How does a small protein grip a site that mixes β-strand backbone, which needs hydrogen-bond partners, with greasy side chains and acidic groups? That is the problem posed by this target, an AAA family ATPase from Shewanella. All structures here are computed, as is every verdict on whether binding rises, falls or holds; nothing is measured.

The target sequence is: MLNRFSGNSLFILDEPEASLSPTRQMTFMATINQLIQKNSQFIIATHSPILLSYPNSTIYRVSEDGFNLINYEETDAYQITQAFLKNPNRMFRELFK

The starting 63-residue minibinder is: MVEYLALITGEEPADLSRLPPARSRRRALREAAIVVLEKNPLRVGASGVDNPDLADEIREELQ

Structure prediction before any mutation:
């Protein structure tokens, strides 16, 4: 075991999904869960609807209005991804007007 | 201009709602880290913002 994963640590991650497939993002969440069980903490800046869905995460929207607590379903990552998956042709009609 | 921070702490989360607006994602991460560390101090220092290499290291060590 390496010192960086010994537990009781704070991990600060800046868009860690940038080089990860959706499958690798799922594996990454499993790793987070293992480290959480070892009393670690995470702060993740992300626009990934996969990472933002992590159970019991607390999500802040950071903007010119400051830090505002929001629910996962209120994020534009969720809203836009869900809309595309439900009806991509409708989204293309809106985009290509 | 709009960023999202996910806090995963396993216990009572730090409250960031009183923080002033951040000008960048890096500043938002830094300010959040300070509040989180005040709530749950570490035995070992935390890594800083702009740490994509840490994510890669975590993936390598546990995959």
């Amino acid at each position: 075991m390496l010192n960086r994963f010994s537990g009781n640590s704070l991990f600060i991650l800046d868009e860690p999904e940038a080089s990860l497939s959706p499958t690798r993002q799922m594996t990454f969440m499993a790793t987070i869960n293992q480290l959480i069980q070892k009393n670690s903490q995470f702060i993740i800046a992300t626009h990934s609807p996969i990472l933002l869905s992590y159970p019991n995460s607390t999500i802040y929207r950071v903007s010119e209005d400051g830090f505002n607590l929001i629910n996962y379903e209120e994020t534009d990552a969720y809203q836009i991804t869900q809309a595309f998956l439900k009806n991509p042709n409708r989204m293309f009609r809106e985009l290509f007007k | 201009m709009v960023e999202y921070l996910a806090l995963i702490t396993g216990e009572e989360p730090a409250d960031l709602s009183r923080l002033p607006p951040a000008r960048s994602r890096r500043r938002a991460l830094r300010e959040a880290a300070i509040v989180v560390l005040e709530k749950n101090p570490l035995r070992v220092g935390a890594s800083g913002v702009d740490n994509p290499d840490l994510a890669d290291e975590i993936r390598e060590e546990l995959q």

Each mutant is compared with the baseline, the best design so far. Residues belong to the binder unless identified as the target's.

Loop residue Leu19 rests against the target's Phe67. With tyrosine in place of Leu19, is the predicted binder stronger or weaker than the baseline?

Much weaker. Tyrosine still meets Phe67, but Tyr4 loses contacts with the target's Asp76. The larger ring may fit poorly here and shift the binder, so leucine stays.

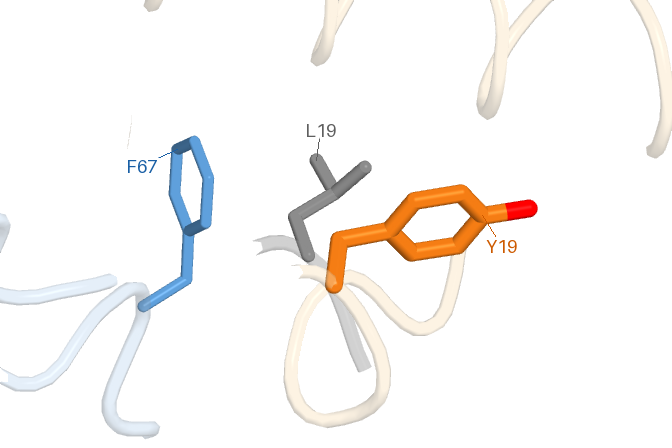
Tyrosine (orange) in place of Leu19 (gray), with the target's Phe67 (blue). Dashes in these pictures mark polar contacts in a single prediction; a bond that most other predictions lack is treated as absent in the text.

Ser17 only grazes the target's Tyr60 and Phe67, while Leu19 lies against the latter. Is the target expected to be bound less tightly with histidine in place of Ser17 and glutamine in place of Leu19?

Yes, less tightly. Histidine remains peripheral, and glutamine still reaches Phe67. A polar amide is probably a poorer partner than leucine for that ring, though either mutation could be responsible.

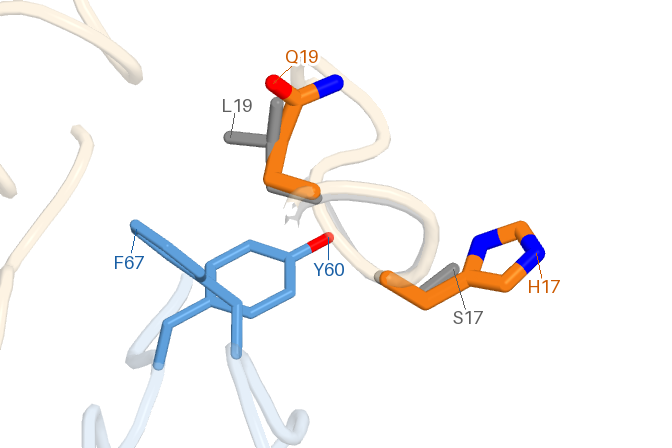
Histidine in place of Ser17 and glutamine in place of Leu19, with the target's Tyr60 and Phe67.

In the first strand, Tyr4 nestles among the target's His47, Leu52, Ile59, Arg61, Ile70 and Thr75 and hydrogen-bonds to its Asp76. Leu7 touches the target's Ile43 and Tyr60. So if I introduce methionine in place of Tyr4 and phenylalanine in place of Leu7, does modelled binding go down?

Yes, it drops sharply. Both positions keep their backbone hydrogen bonds, but methionine reaches only the target's Leu52, Arg61 and Ile70, and phenylalanine trades the target's Tyr60 for Thr58. Losing tyrosine's broad ring and hydroxyl is a plausible cause, although phenylalanine may share the blame.

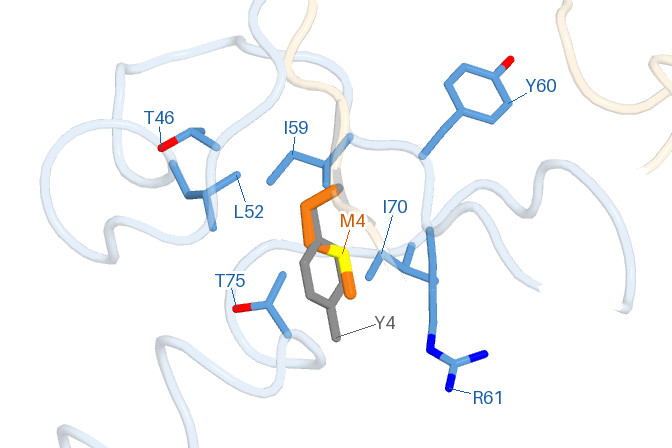
Methionine in place of Tyr4, with target residues including Leu52, Arg61 and Ile70.

Val49, in a loop, just brushes the target's Ile12. Would proline in place of Val49 make the binder better?

Probably, yes: predicted binding improves, and this mutant becomes the baseline. Proline makes no lasting contact itself, but Thr9 gains a hydrogen bond to the target's Gln41, and Leu62 meets the target's Thr27 and Phe28. Proline restricts the backbone, so it may help indirectly by shaping the loop.

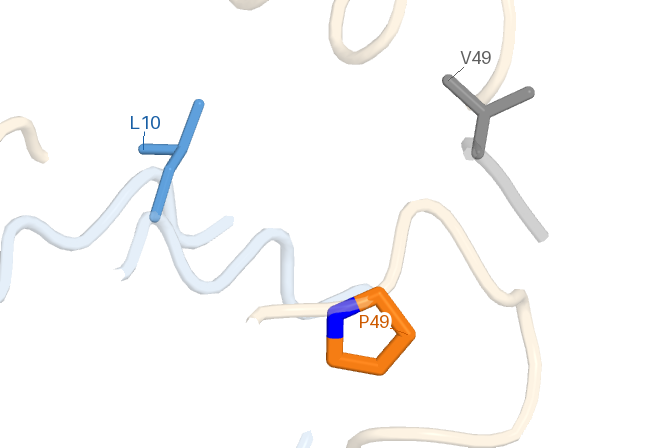
Proline in place of Val49, with the old binder overlaid on the new pose and the target's Leu10 shown.

Ala6 shares a backbone hydrogen bond with the target's Ile44, while Leu42 has no consistent partner in this baseline. Do phenylalanine in place of Ala6 and phenylalanine in place of Leu42 give a stronger or a weaker predicted binder?

A far weaker one. Phe42 lies against the target's Asn8, Ser9, Leu10 and Gln41, but Phe6 loses the backbone bond and makes only glancing contact. A bulky ring at position 6 probably pries the paired strands apart, though its effect is not isolated.

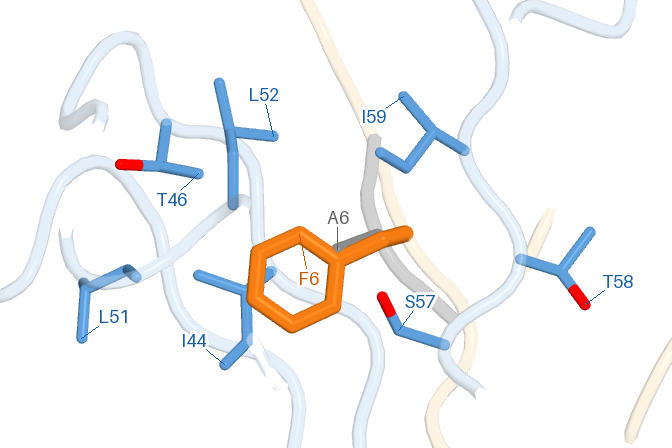
Phenylalanine in place of Ala6, with target residues including Ile44, Thr58 and Ile59.

Neither Gly45, in the second strand, nor loop residue Asn51 holds a steady contact with the target. Is the target expected to be bound less tightly with isoleucine in place of Gly45 and leucine in place of Asn51?

No, more tightly, and both mutations join the baseline. Ile45 forms backbone hydrogen bonds with the target's Leu10 and Ile12 and presses against its Ser9 and Phe11. Leu51 meets the target's Asp14. Isoleucine favors strand geometry much more than flexible glycine does, which may secure the pairing, but the credit belongs to the mutations jointly.

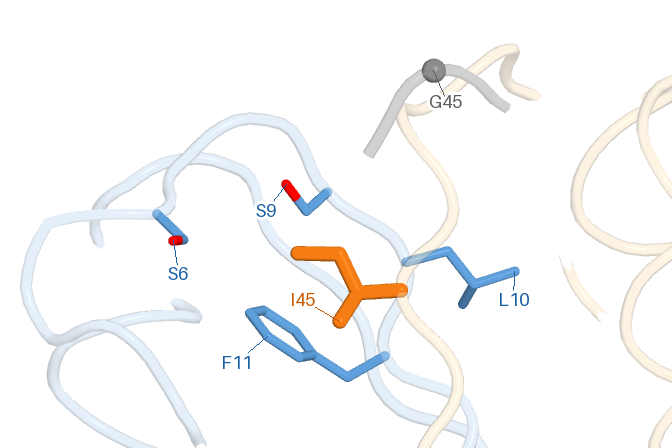
Isoleucine in place of Gly45, with the old binder overlaid on the new pose and the target's Ser6, Ser9, Leu10 and Phe11 shown.

Glu3 hydrogen-bonds to the target's His47 and pairs with the backbone of its Val62, but sits near its like-charged Glu15. Glu11 hydrogen-bonds to the target's Gln41. If I introduce alanine in place of Glu3 and arginine in place of Glu11, does computed binding go down?

No, it holds about steady, and the baseline stands. Ala3 keeps just the backbone bond, and Arg11 switches to the target's Asn39. Each mutation may be an even trade.

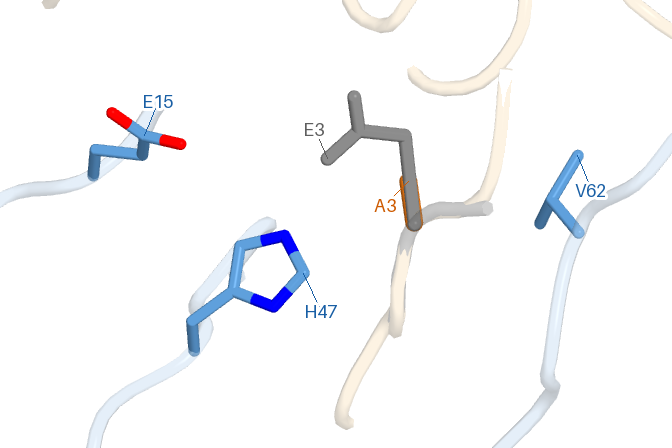
Alanine in place of Glu3, with the target's Glu15, His47 and Val62.

Two loop residues skim the target, Pro20 at its Gly66 and Phe67, and Gly48 at its Asp14. Would threonine in place of Pro20 and histidine in place of Gly48 make the binder better?

Probably not; the prediction looks worse. Neither new side chain gains a firm contact, and the target's Asp14 loses both its backbone bond to Ser47 and its contact with Leu51. Proline and glycine have unusual backbone preferences, so either may be maintaining a useful loop shape.

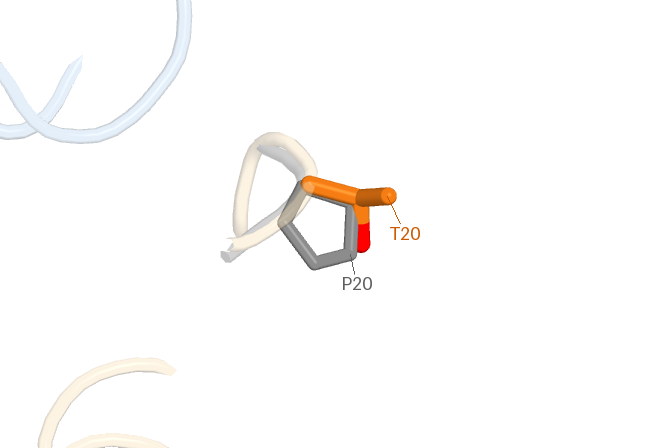
Threonine in place of Pro20, with no target residue near enough to show.

Leu16 leans on the target's Tyr60 and Phe67, bonding to the former through its own backbone, and Pro49 lightly touches the target's Asp14. With valine in place of Leu16 and glutamate in place of Pro49, is the modelled binder stronger or weaker?

Neither; it is roughly equivalent, and neither mutation is kept. Valine preserves leucine's contacts, suggesting that a smaller hydrophobic group suffices. Glutamate finds no stable partner, and proline appears dispensable in this setting.

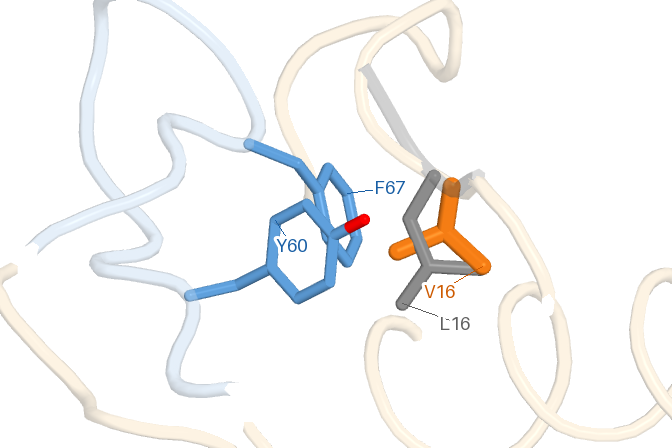
Valine in place of Leu16, with the target's Tyr60 and Phe67.

Glu3 still bonds to the target's His47 while lying close to its Glu15. Is the target predicted to be bound less tightly with alanine in place of Glu3 as the only mutation?

No, about equally tightly, so the baseline is unchanged. The backbone bond to the target's Val62 survives. Relief from charge repulsion may offset the lost side-chain hydrogen bond, or both may matter little.

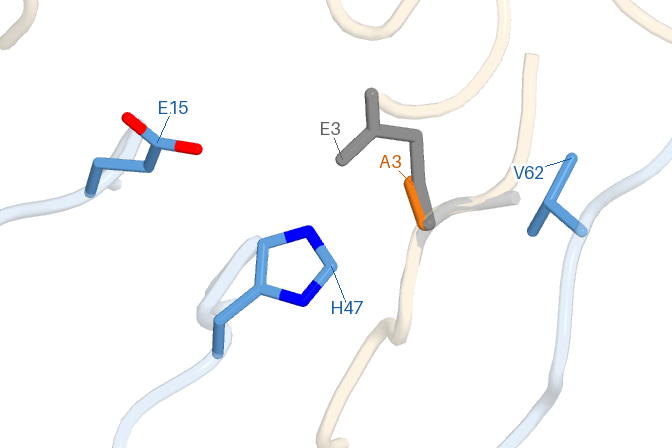
Alanine in place of Glu3, beside the target's Glu15, His47 and Val62.

Glu11 reaches from its loop to the target's Gln41. So if I introduce only arginine in place of Glu11, does predicted binding go down?

No, it stays about level, and the mutation is set aside. Arginine hydrogen-bonds to the target's Asn39, while Thr9 loses its bond to Gln41. Neutral amides can both donate and accept hydrogen bonds, which may explain why either charge is tolerated.

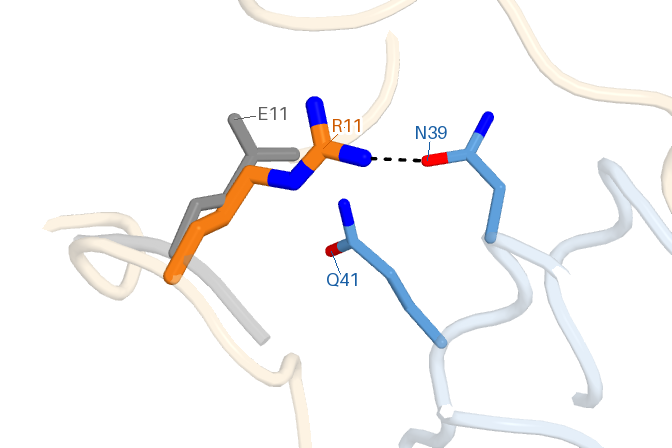
Arginine in place of Glu11, with the target's Asn39 and Gln41.

Glu38, on the first helix, has no regular contact with the target, whereas Glu3 sits by the target's Glu15, His47 and Val62. Would alanine in place of Glu3 and arginine in place of Glu38 make the binder better?

Probably, yes: computed binding improves, and both are carried forward. Ala3 again keeps only its backbone bond, and Arg38 has no steady partner on the target. Since alanine alone makes little difference, arginine seems to supply the gain, alone or in combination. The contacts do not explain it, though a less negative binder might better suit the site's acidic groups.

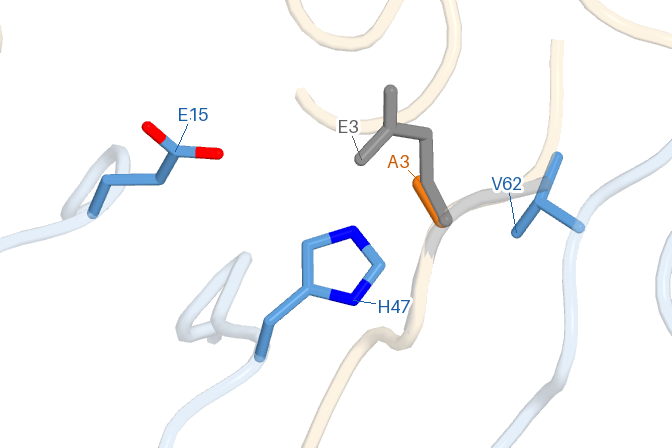
Alanine in place of Glu3, shown with the target's Glu15, His47 and Val62.

Gly10 grazes the target's Ile36, and Glu11 bonds to the target's Gln41. Which better describes the mutant with asparagine in place of Gly10 and arginine in place of Glu11: a stronger predicted binder, or a weaker one?

Neither; it roughly matches the baseline, which stays. Asn10 settles against Ile36 and hydrogen-bonds to its backbone, while Arg11 again turns to the target's Asn39. New polar contacts on a loop may do little more than replace bonds to water.

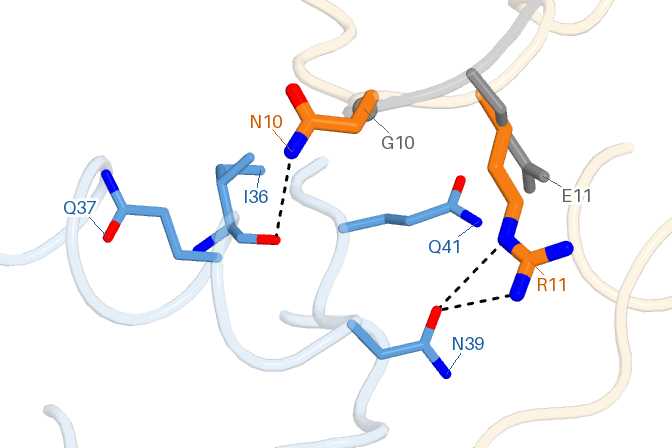
Asparagine in place of Gly10 and arginine in place of Glu11, with the target's Ile36, Gln37, Asn39 and Gln41.

Leu7 pairs with the backbone of the target's Thr58 and touches its Tyr60, and Leu19 rests on the target's Phe67. Is binding expected to loosen with tryptophan in place of both Leu7 and Leu19?

Yes, greatly. Trp7 keeps the backbone pairing and hydrogen-bonds to the target's Gln41, but leaves Tyr60. Trp19 stays on Phe67, while Ala22 loses contact with that ring. Either tryptophan may be too bulky, consistent with the earlier aromatic mutations at these positions.

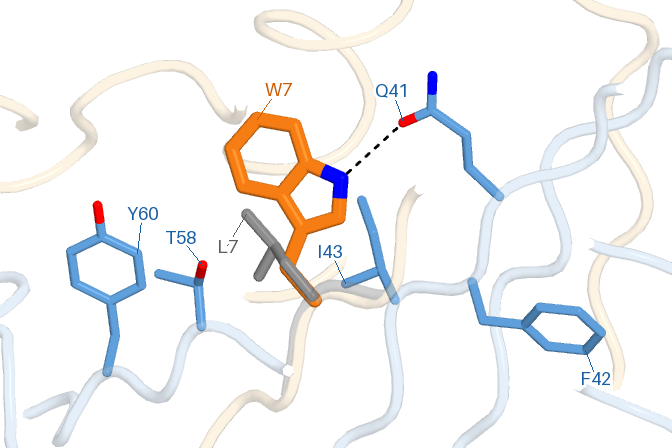
Tryptophan in place of Leu7, with target residues including Gln41, Thr58 and Tyr60.

Ala3 contributes only its backbone bond to the target's Val62. If I restore glutamate in place of Ala3, keeping Arg38, does modelled binding go down?

No, it holds roughly steady, and alanine remains in the baseline. Glutamate recovers both the bond to the target's His47 and the close approach to its Glu15. This supports the inference that Arg38 accounts for most of the earlier gain.

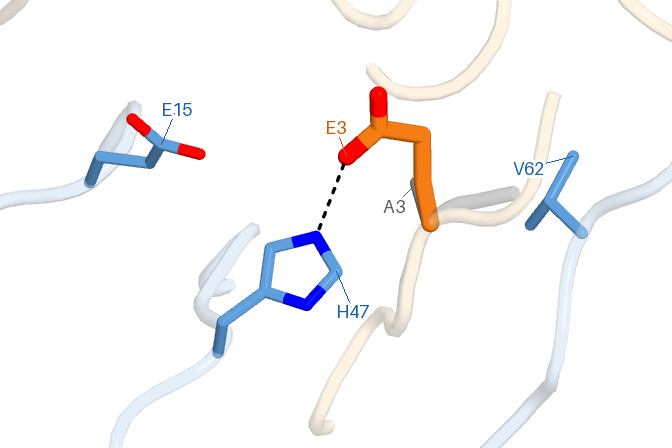
Glutamate in place of Ala3, with the target's Glu15, His47 and Val62.

Ile58, on the second helix, makes only faint contact with the target's Ile12. Would histidine in place of Ile58 make the binder better?

Probably not; predicted binding looks worse, and isoleucine stays. Histidine has no lasting contact with the target, so the interface offers little explanation. A more polar side chain might disturb the binder's own packing.

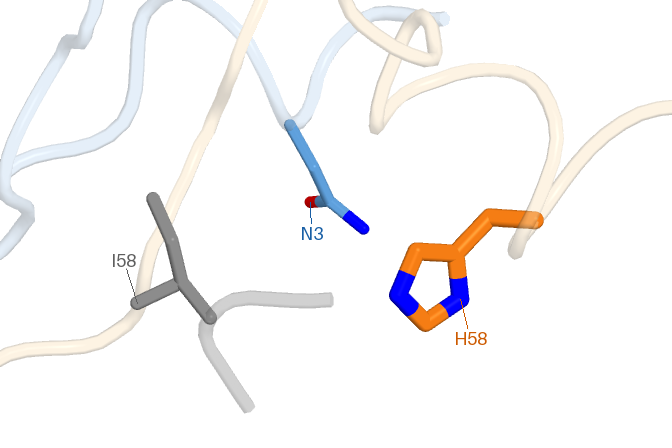
Histidine in place of Ile58, with the old binder overlaid on the new pose and the target's Asn3 shown.

The best design overall carries Ala3, Arg38, Ile45, Pro49 and Leu51. It is predicted to bind far better than the start, with a confidently modelled interface.

Its sequence is: MVAYLALITGEEPADLSRLPPARSRRRALREAAIVVLRKNPLRVIASGPDLPDLADEIREELQ

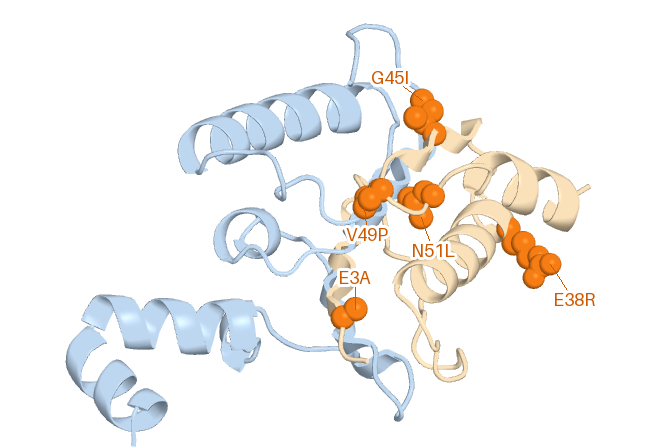
The final complex, with the target in pale blue, the binder in pale orange and side chains that differ from the start as orange spheres.

What, then, does this target want? The predictions favor backbone pairing along two binder strands, residues 3 to 8 and 43 to 47. In the first, they favor tyrosine at 4, a small residue at 6 and leucine at 7, alongside the untested hydrophobic contacts of Leu5 and Ile8. In the second, they favor strand-forming isoleucine at 45, together with leucine at nearby 51. Aliphatic side chains at 16 and 19 cover the target's Phe67. The first helix adds contacts that are also untested: Arg25 forms salt bridges with the target's Asp14 and Glu15, and Leu29 and Val36 cover its Ile43. Away from the interface, arginine appears preferable to glutamate at 38, while positions 3, 10 and 11 tolerate the replacements tried.

The predictions argue against tyrosine at 19 and histidine at 58. On the evidence of paired mutations, they also discourage large rings at 6, 7 and 19, glutamine at 19, methionine at 4, and replacing Pro20 and Gly48 together.